Engineer: The target is a predicted peroxiredoxin from Hyphomicrobiales: MHFAISATYGPTDPTRAMLPFIFATSAVQSGDSVTLMLFADAVFTAIEGVGAKLVPVGPPNRYEEIAAHPNVTLMVCKPCVEARGLAASALDKRVKLAGMNEFHAAAKQPDSRVVNF

The starting design is a 66-residue minibinder: NALEAIKKLLLTAENYRVYEILLYILQNFPSEEAVRVLEDILEKHPNHKYRESIRRTLEIIKRRLA

Predicted structure:
Amino acid sequence: MHFAISATYGPTDPTRAMLPFIFATSAVQSGDSVTLMLFADAVFTAIEGVGAKLVPVGPPNRYEEIAAHPNVTLMVCKPCVEARGLAASALDKRVKLAGMNEFHAAAKQPDSRVVNF
Amino acid sequence: NALEAIKKLLLTAENYRVYEILLYILQNFPSEEAVRVLEDILEKHPNHKYRESIRRTLEIIKRRLA
Repeated sequence: MHFAISATYGPTDPTRAMLPFIFATSAVQSGDSVTLMLFADAVFTAIEGVGAKLVPVGPPNRYEEIAAHPNVTLMVCKPCVEARGLAASALDKRVKLAGMNEFHAAAKQPDSRVVNF
Repeated sequence: NALEAIKKLLLTAENYRVYEILLYILQNFPSEEAVRVLEDILEKHPNHKYRESIRRTLEIIKRRLA
């Protein structure tokens, strides 16, 4: 099964920022594949070194595990990055710059489910 | 590296929300390099639009390093 996960919370809400990564962990541990797309302020989590250093209240930090996972496609909203003045060179090298059309395509895959955070 | 990228963004960001998020990120990763980044901005731009936010963040970082 595939999960298309959208995430909108960034580092100023580190617990909500981490929840999409917690869900993704459960999915890949169950043998599922994941597309995780960071929208809006969530794109700041993808700055090199930032995601791994979030300190959520309660859940563990799963950023590195998910960003490195072969069954996960970690996407960052290109228009969101541009609107915020983030250079692509500042982002985690493992992310894919993408648009809503790529997220829509992932959501439309057979046996795909959408989860929004 | 991330601190070089963040320094560049702090010098060019016009939107307060972007600025606030960048300062929050630095505040949660205290380091001597983060201190140097913020001190350099204050020295080179003494009338910076967000200078008071920069000063508060600098105080927090220094306290966490102590």

Where do they meet?

Analyst: The site spans target Pro11 and Thr12, the stretch from Asp41 to Lys53, and another from Ala83 to Ala90. The binder meets it mainly with its second helix, plus Leu9 in the first helix and Phe29 in a loop. All structures and binding effects here are computed, and none is tested experimentally.

Engineer: Binder Ile21, in the second helix, rests against target Thr12, Asp41 and Phe44. If we swap in Ile21Phe, is the predicted hold any different?

Analyst: Yes, it is predicted to lose hold, so the starting design stays. The variant has no reliable modeled placement. The ring may be too bulky here, though there are no contacts to confirm that.

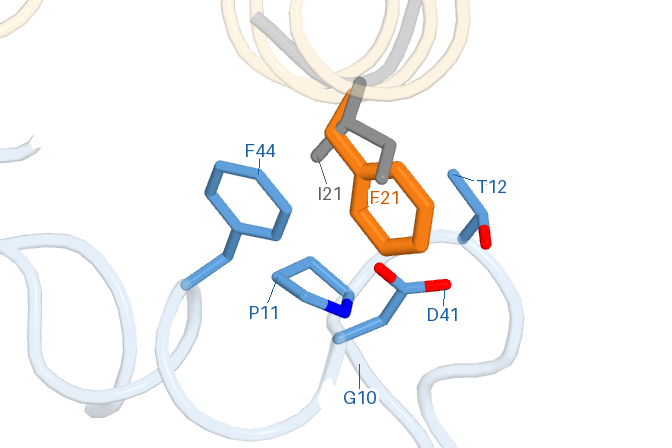
Ile21Phe near target Thr12, Asp41 and Phe44, with the old side chain gray, the new one orange and target residues blue. In every panel, a dashed line is a polar contact in that particular model; the discussion ignores those that don't recur across predictions.

Engineer: Binder Val18, on the same helix, touches target Phe44 and Arg84. Does Val18Ser bind more tightly than the running best?

Analyst: Yes, it is predicted to bind more tightly and becomes the running best. Serine keeps the Phe44 contact and hydrogen-bonds to the Arg84 backbone, while binder Leu9 picks up target Ile47 and Ala90. A small hydroxyl probably suits this backbone edge better than valine's methyl groups.

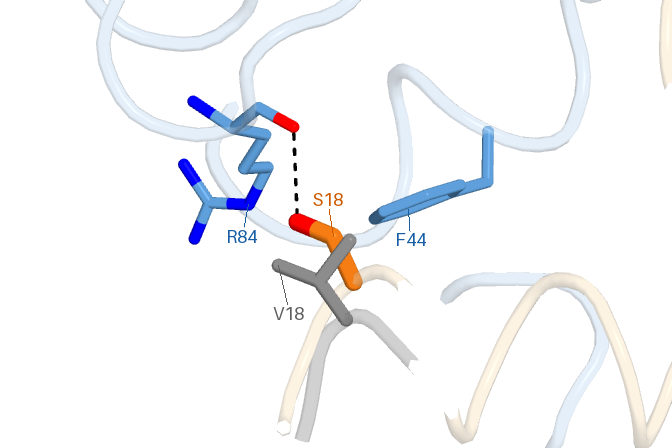
Val18Ser with target Phe44 and Arg84.

Engineer: In the second helix, Arg17 forms a salt bridge with target Asp41, Ser18 bonds to Arg84, and Tyr24 lies against Pro11 and Thr12. Will Arg17Lys + Ser18Asp + Tyr24His engage the target more strongly?

Analyst: No, far less strongly in the prediction. Lysine keeps the salt bridge, but aspartate only grazes Phe44 and Arg84, histidine misses Pro11, and binder Leu9 loses Ala90. Losing serine's hydrogen bond may matter, but the mutations cannot be separated.

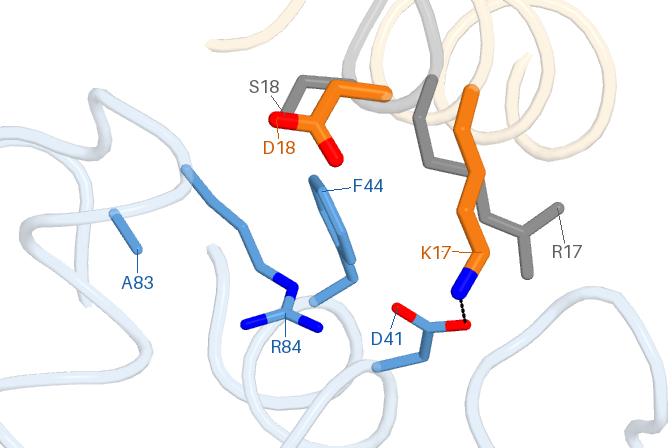
Ser18Asp and Arg17Lys with target Asp41, Phe44, Ala83 and Arg84.

Engineer: The binder's terminal Asn1 brushes target Glu48, Ala5 in the first helix touches Ala90, and Tyr24 covers Pro11 and Thr12. Quick question: does Asn1Met + Ala5Val + Tyr24Phe improve binding?

Analyst: No, predicted binding is worse. Methionine reaches target Lys53, while valine and phenylalanine keep their predecessors' partners. These contacts don't explain the drop.

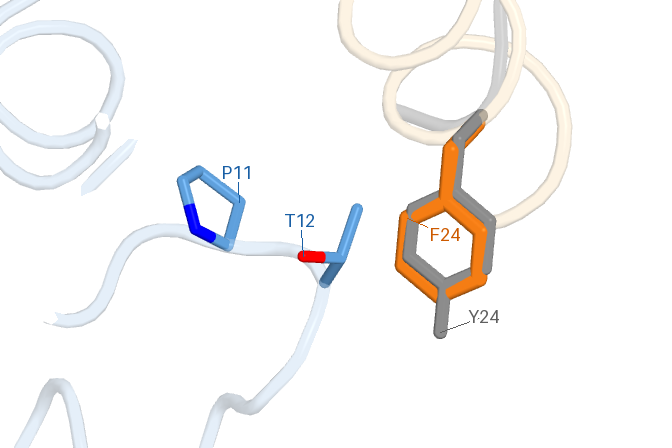
Tyr24Phe with target Pro11 and Thr12.

Engineer: Binder Ala5 meets target Ala90, the binder's own Thr12 skims Gly85, and Phe29 leans on Val50 and Lys53. Is my colleague right that Ala5Glu + Thr12Ile + Phe29Tyr binds more poorly than the running best?

Analyst: Yes, the prediction is far poorer. Glutamate still meets Ala90 and isoleucine still skims Gly85, but tyrosine loses Val50, and binder Leu9 loses Ile47 and Ala90. Thinner nonpolar packing is a plausible cause, with no single mutation identifiable as the source.

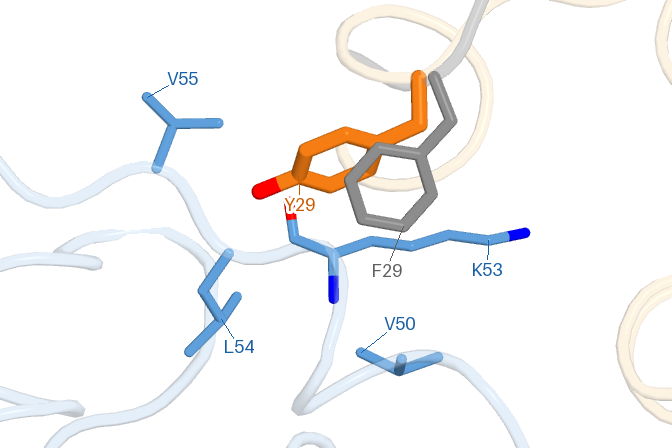
Phe29Tyr with target Val50, Lys53, Leu54 and Val55.

Engineer: Binder Tyr24 still covers target Pro11 and Thr12. Does swapping in Tyr24Thr alone change the hold?

Analyst: Not really; the predicted hold is about the same, and the running best stays. Threonine keeps Thr12 but not Pro11, and binder Ala2 gains target Lys53. An aromatic ring seems dispensable here.

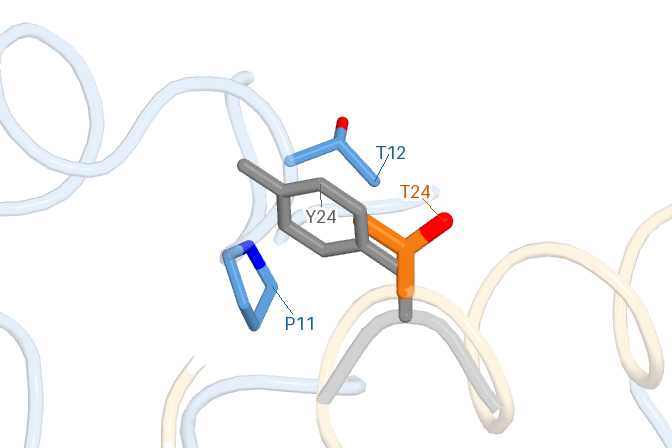
Tyr24Thr with target Pro11 and Thr12.

Engineer: Ile6, in the binder's first helix, makes only glancing contact with target Ile47 and Val50. Does Ile6Trp bind more tightly than the running best?

Analyst: No, modeled binding is far weaker. Tryptophan does settle against Val50, but binder Ala2 loses Gly49 and Ile21 loses Asp41. The large ring likely disturbs how the helices sit on the target.

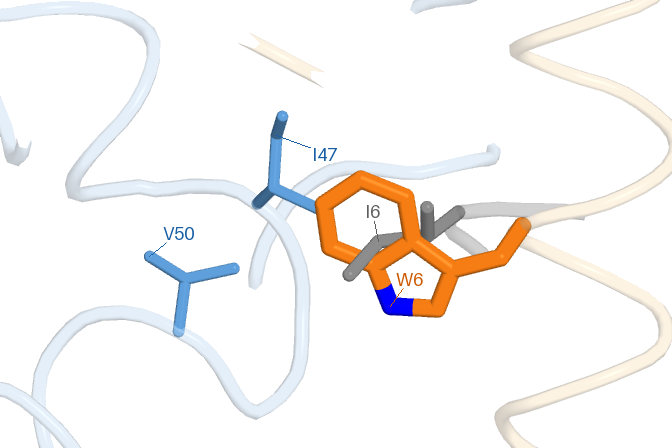
Ile6Trp with target Ile47 and Val50.

Engineer: Binder Leu9 nestles among target Ile47, Leu86 and Ala90, Ser18 meets Phe44 and Arg84, and Tyr24 meets Pro11 and Thr12. Will Leu9Phe + Ser18Glu + Tyr24Phe engage more strongly?

Analyst: No, it is expected to engage far less strongly. The model finds no dependable arrangement, so new contacts cannot be read. Crowding at position 9 or 18 is possible but unproven.

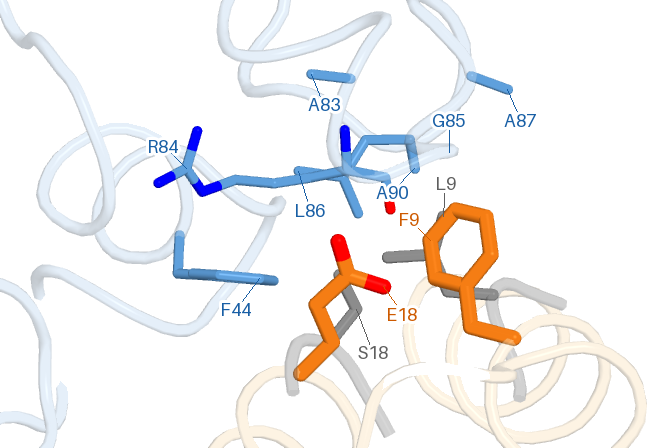
Leu9Phe and Ser18Glu with target Phe44, Arg84, Leu86 and Ala90.

Engineer: Back to binder Ala5, against target Ala90. Does Ala5Glu by itself make binding better?

Analyst: No, computed binding is worse. The Ala90 contact persists, but a carboxylate may be unwelcome near nonpolar Ile47 and acidic Glu48 on the target. This could account for part of the earlier loss with Ala5Glu + Thr12Ile + Phe29Tyr.

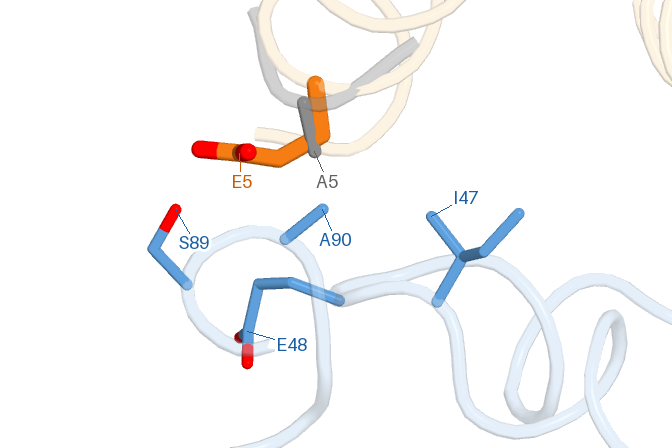
Ala5Glu with target Ile47, Glu48, Ser89 and Ala90.

Engineer: Ala13, in the loop after the binder's first helix, has no lasting target contact. My colleague thinks Ala13Gln binds more poorly than the running best. Is that so?

Analyst: No, it is predicted to bind more strongly, and joins Val18Ser in the running best. Glutamine hydrogen-bonds to the backbone of target Arg84 and Gly85, although binder Ile21 loses Asp41. Its length and amide apparently reach backbone groups that alanine cannot.

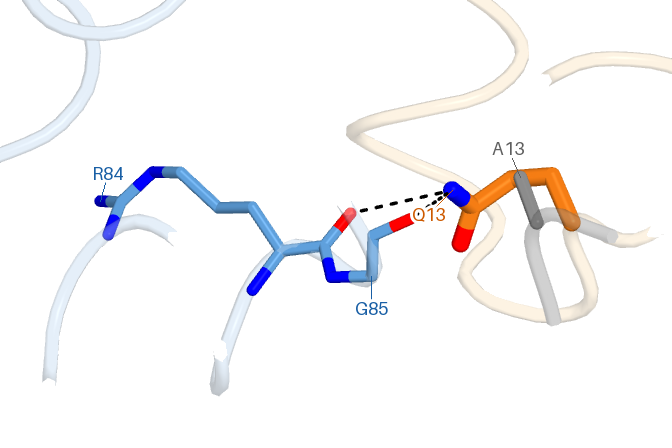
Ala13Gln with target Arg84 and Gly85.

Engineer: Ala2, in the first helix, touches target Gly49. In the second, Ile21 touches Thr12 and Phe44, and Ile25 touches Pro11, Phe44 and Val50. With Ala2Val + Ile21Val + Ile25Met, is the hold any different?

Analyst: Yes, it loses much of its predicted hold. Val2 adds Val50 and Lys53, and Val21 keeps its partners, but Met25 and binder Leu22 both lose Phe44. Gln13's bond to Arg84 and Asn1's backbone bond to Glu48 also go. Looser packing around Phe44 may outweigh the gains, though no mutation is isolated.

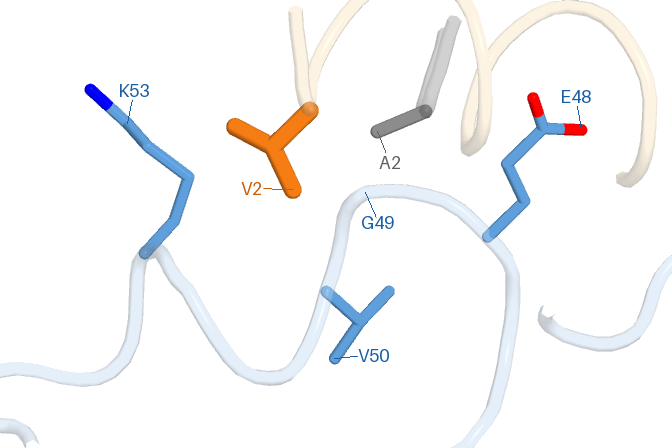
Ala2Val with target Glu48, Gly49, Val50 and Lys53.

Engineer: In the running best, Ala5 only brushes target Ile47, Glu48 and Ala90, Tyr24 covers Pro11 and Thr12, and His48 in the binder's fourth helix makes no regular contact. Does Ala5Pro + Tyr24Phe + His48Glu bind more tightly?

Analyst: Yes, predicted binding is tighter, and all three carry forward. Proline sits firmly against Ile47, Glu48 and Ala90, phenylalanine keeps tyrosine's partners, and the binder's Glu48 stays clear. Binder Asn15 gains a hydrogen bond to the Ala83 backbone, though Asn1 loses its bond and Arg17 nears the similarly charged target Arg84. Proline's compact ring, often tolerated early in a helix, may fill the gap, but the credit belongs to the set.

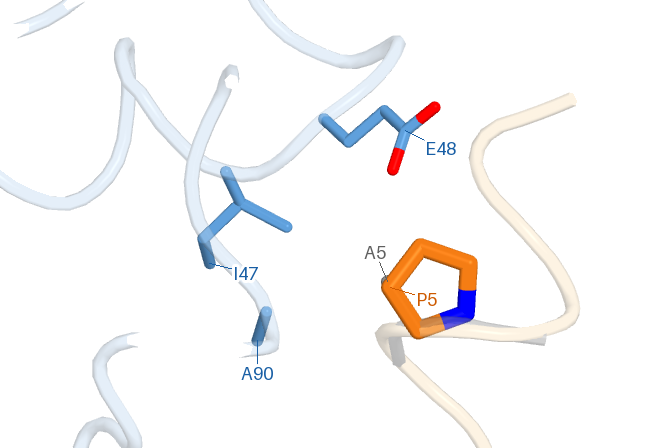
Ala5Pro with target Ile47, Glu48 and Ala90.

Engineer: Binder Ala2 now touches target Gly49 and Val50. Will Ala2Pro engage the target more strongly?

Analyst: No, about as strongly in the model, so alanine stays. Proline keeps the same partners, while binder Phe29 loses Val50. The helix tip seems to accept either residue.

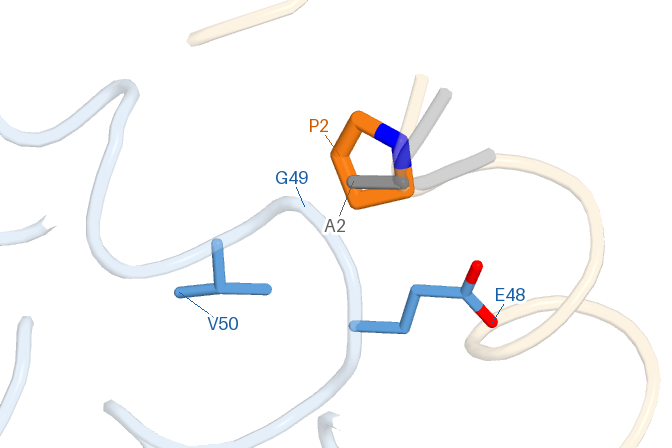
Ala2Pro with target Glu48, Gly49 and Val50.

Engineer: Glu4, in the binder's first helix, has no persistent target contact. Does Glu4Arg improve binding?

Analyst: No, predicted binding stays about the same, and it is not kept. Arginine finds no partner either, which probably explains why reversing the charge matters little.

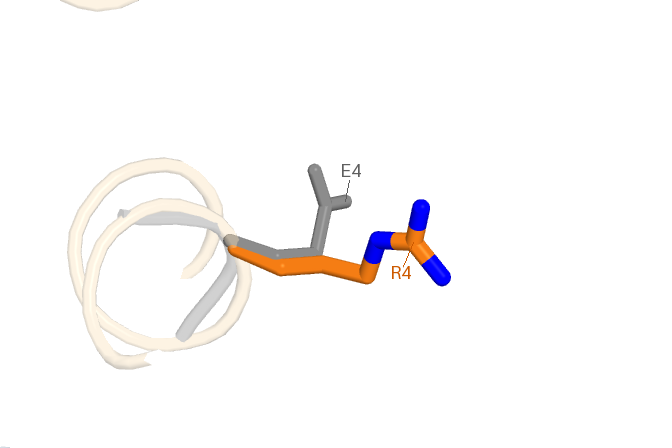
Glu4Arg, with no target residue close enough to draw.

Engineer: Glu43, in the binder's third helix, also lies off the interface. My colleague expects Glu43Arg to bind more poorly than the running best. What is your opinion?

Analyst: Predicted binding is comparable, and the running best is unchanged. Arginine also stays away from the target, so either charge seems acceptable here.

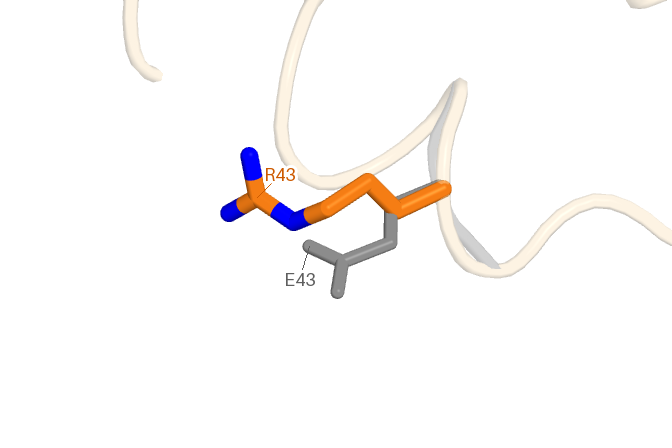
Glu43Arg, with no target residue within drawing range.

Engineer: Binder Pro5 contacts target Ile47, Glu48 and Ala90, Gln13 bonds to Arg84 and Gly85, and Ser18 touches Phe44 and bonds to Arg84. Does swapping in Pro5Glu + Gln13Ser + Ser18Ile alter the hold?

Analyst: Yes, the predicted hold is far weaker, and the binder shifts. Glutamate keeps only Ala90, Ser13 loses contact, and isoleucine touches Phe44 and Arg84 without hydrogen bonding. Binder Leu9 trades Ile47 and Ala90 for Gly85, Ala2 loses Gly49, and Ile21 regains Asp41. Losing the backbone bonds and first-helix packing together likely unseats it.

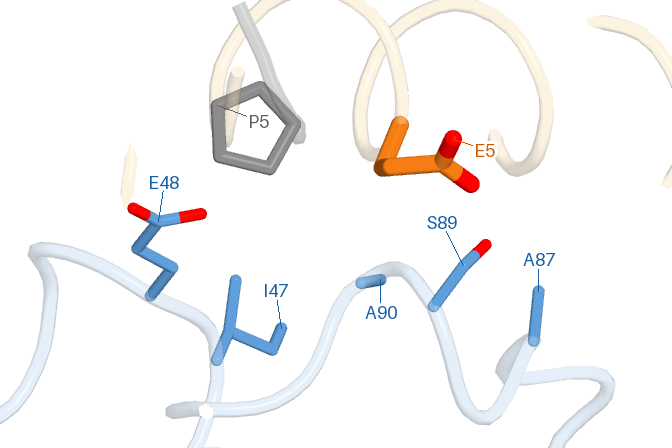
Pro5Glu with target Ile47, Glu48, Ala87 and Ala90.

Engineer: Phe29, in the loop after the binder's second helix, rests on target Val50 and Lys53. Does Phe29Gly bind more tightly than the running best?

Analyst: No, predicted binding is weaker. Glycine makes no stable contact. Binder Ile6 gains Val50, but Ala2 loses Gly49 and Pro5 loses Ile47. The phenyl ring probably steadies this end of the interface.

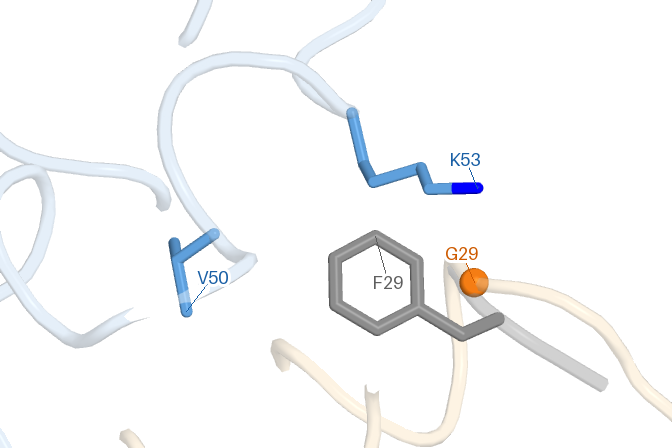
Phe29Gly with target Val50 and Lys53.

Engineer: Which design comes out best overall?

Analyst: The one carrying Ala5Pro + Ala13Gln + Val18Ser + Tyr24Phe + His48Glu, with a confidently modeled interface and far better predicted binding than the start: NALEPIKKLLLTQENYRSYEILLFILQNFPSEEAVRVLEDILEKHPNEKYRESIRRTLEIIKRRLA

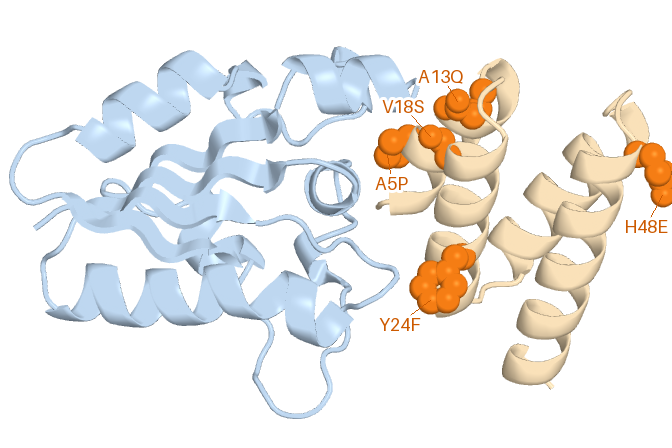
The final complex, with the target pale blue, the binder pale orange and side chains that differ from the start as orange spheres.

Engineer: So what does this target want from a binder?

Analyst: The predictions favor closely fitted nonpolar packing beside hydrogen bonds to the target's backbone. Binder Ile21, Leu22 and Ile25 surround target Phe44, Pro5 and Leu9 cover the Ile47 and Ala90 patch, and Phe29 rests on Val50 and Lys53. Along target Ala83 to Gly85, they favor neutral polar side chains: small Ser18 and longer Gln13, each supported by a single mutation, alongside Asn15. A positive residue at 17 pairs with target Asp41.

Binder positions 2, 4, 24 and 43 tolerate some change. The predictions argue against large rings at 6 and 21, glutamate at 5, and stripping the side chain from 29. Acidic or larger residues at 18 and phenylalanine at 9 also look risky, though that evidence comes only from combined mutations.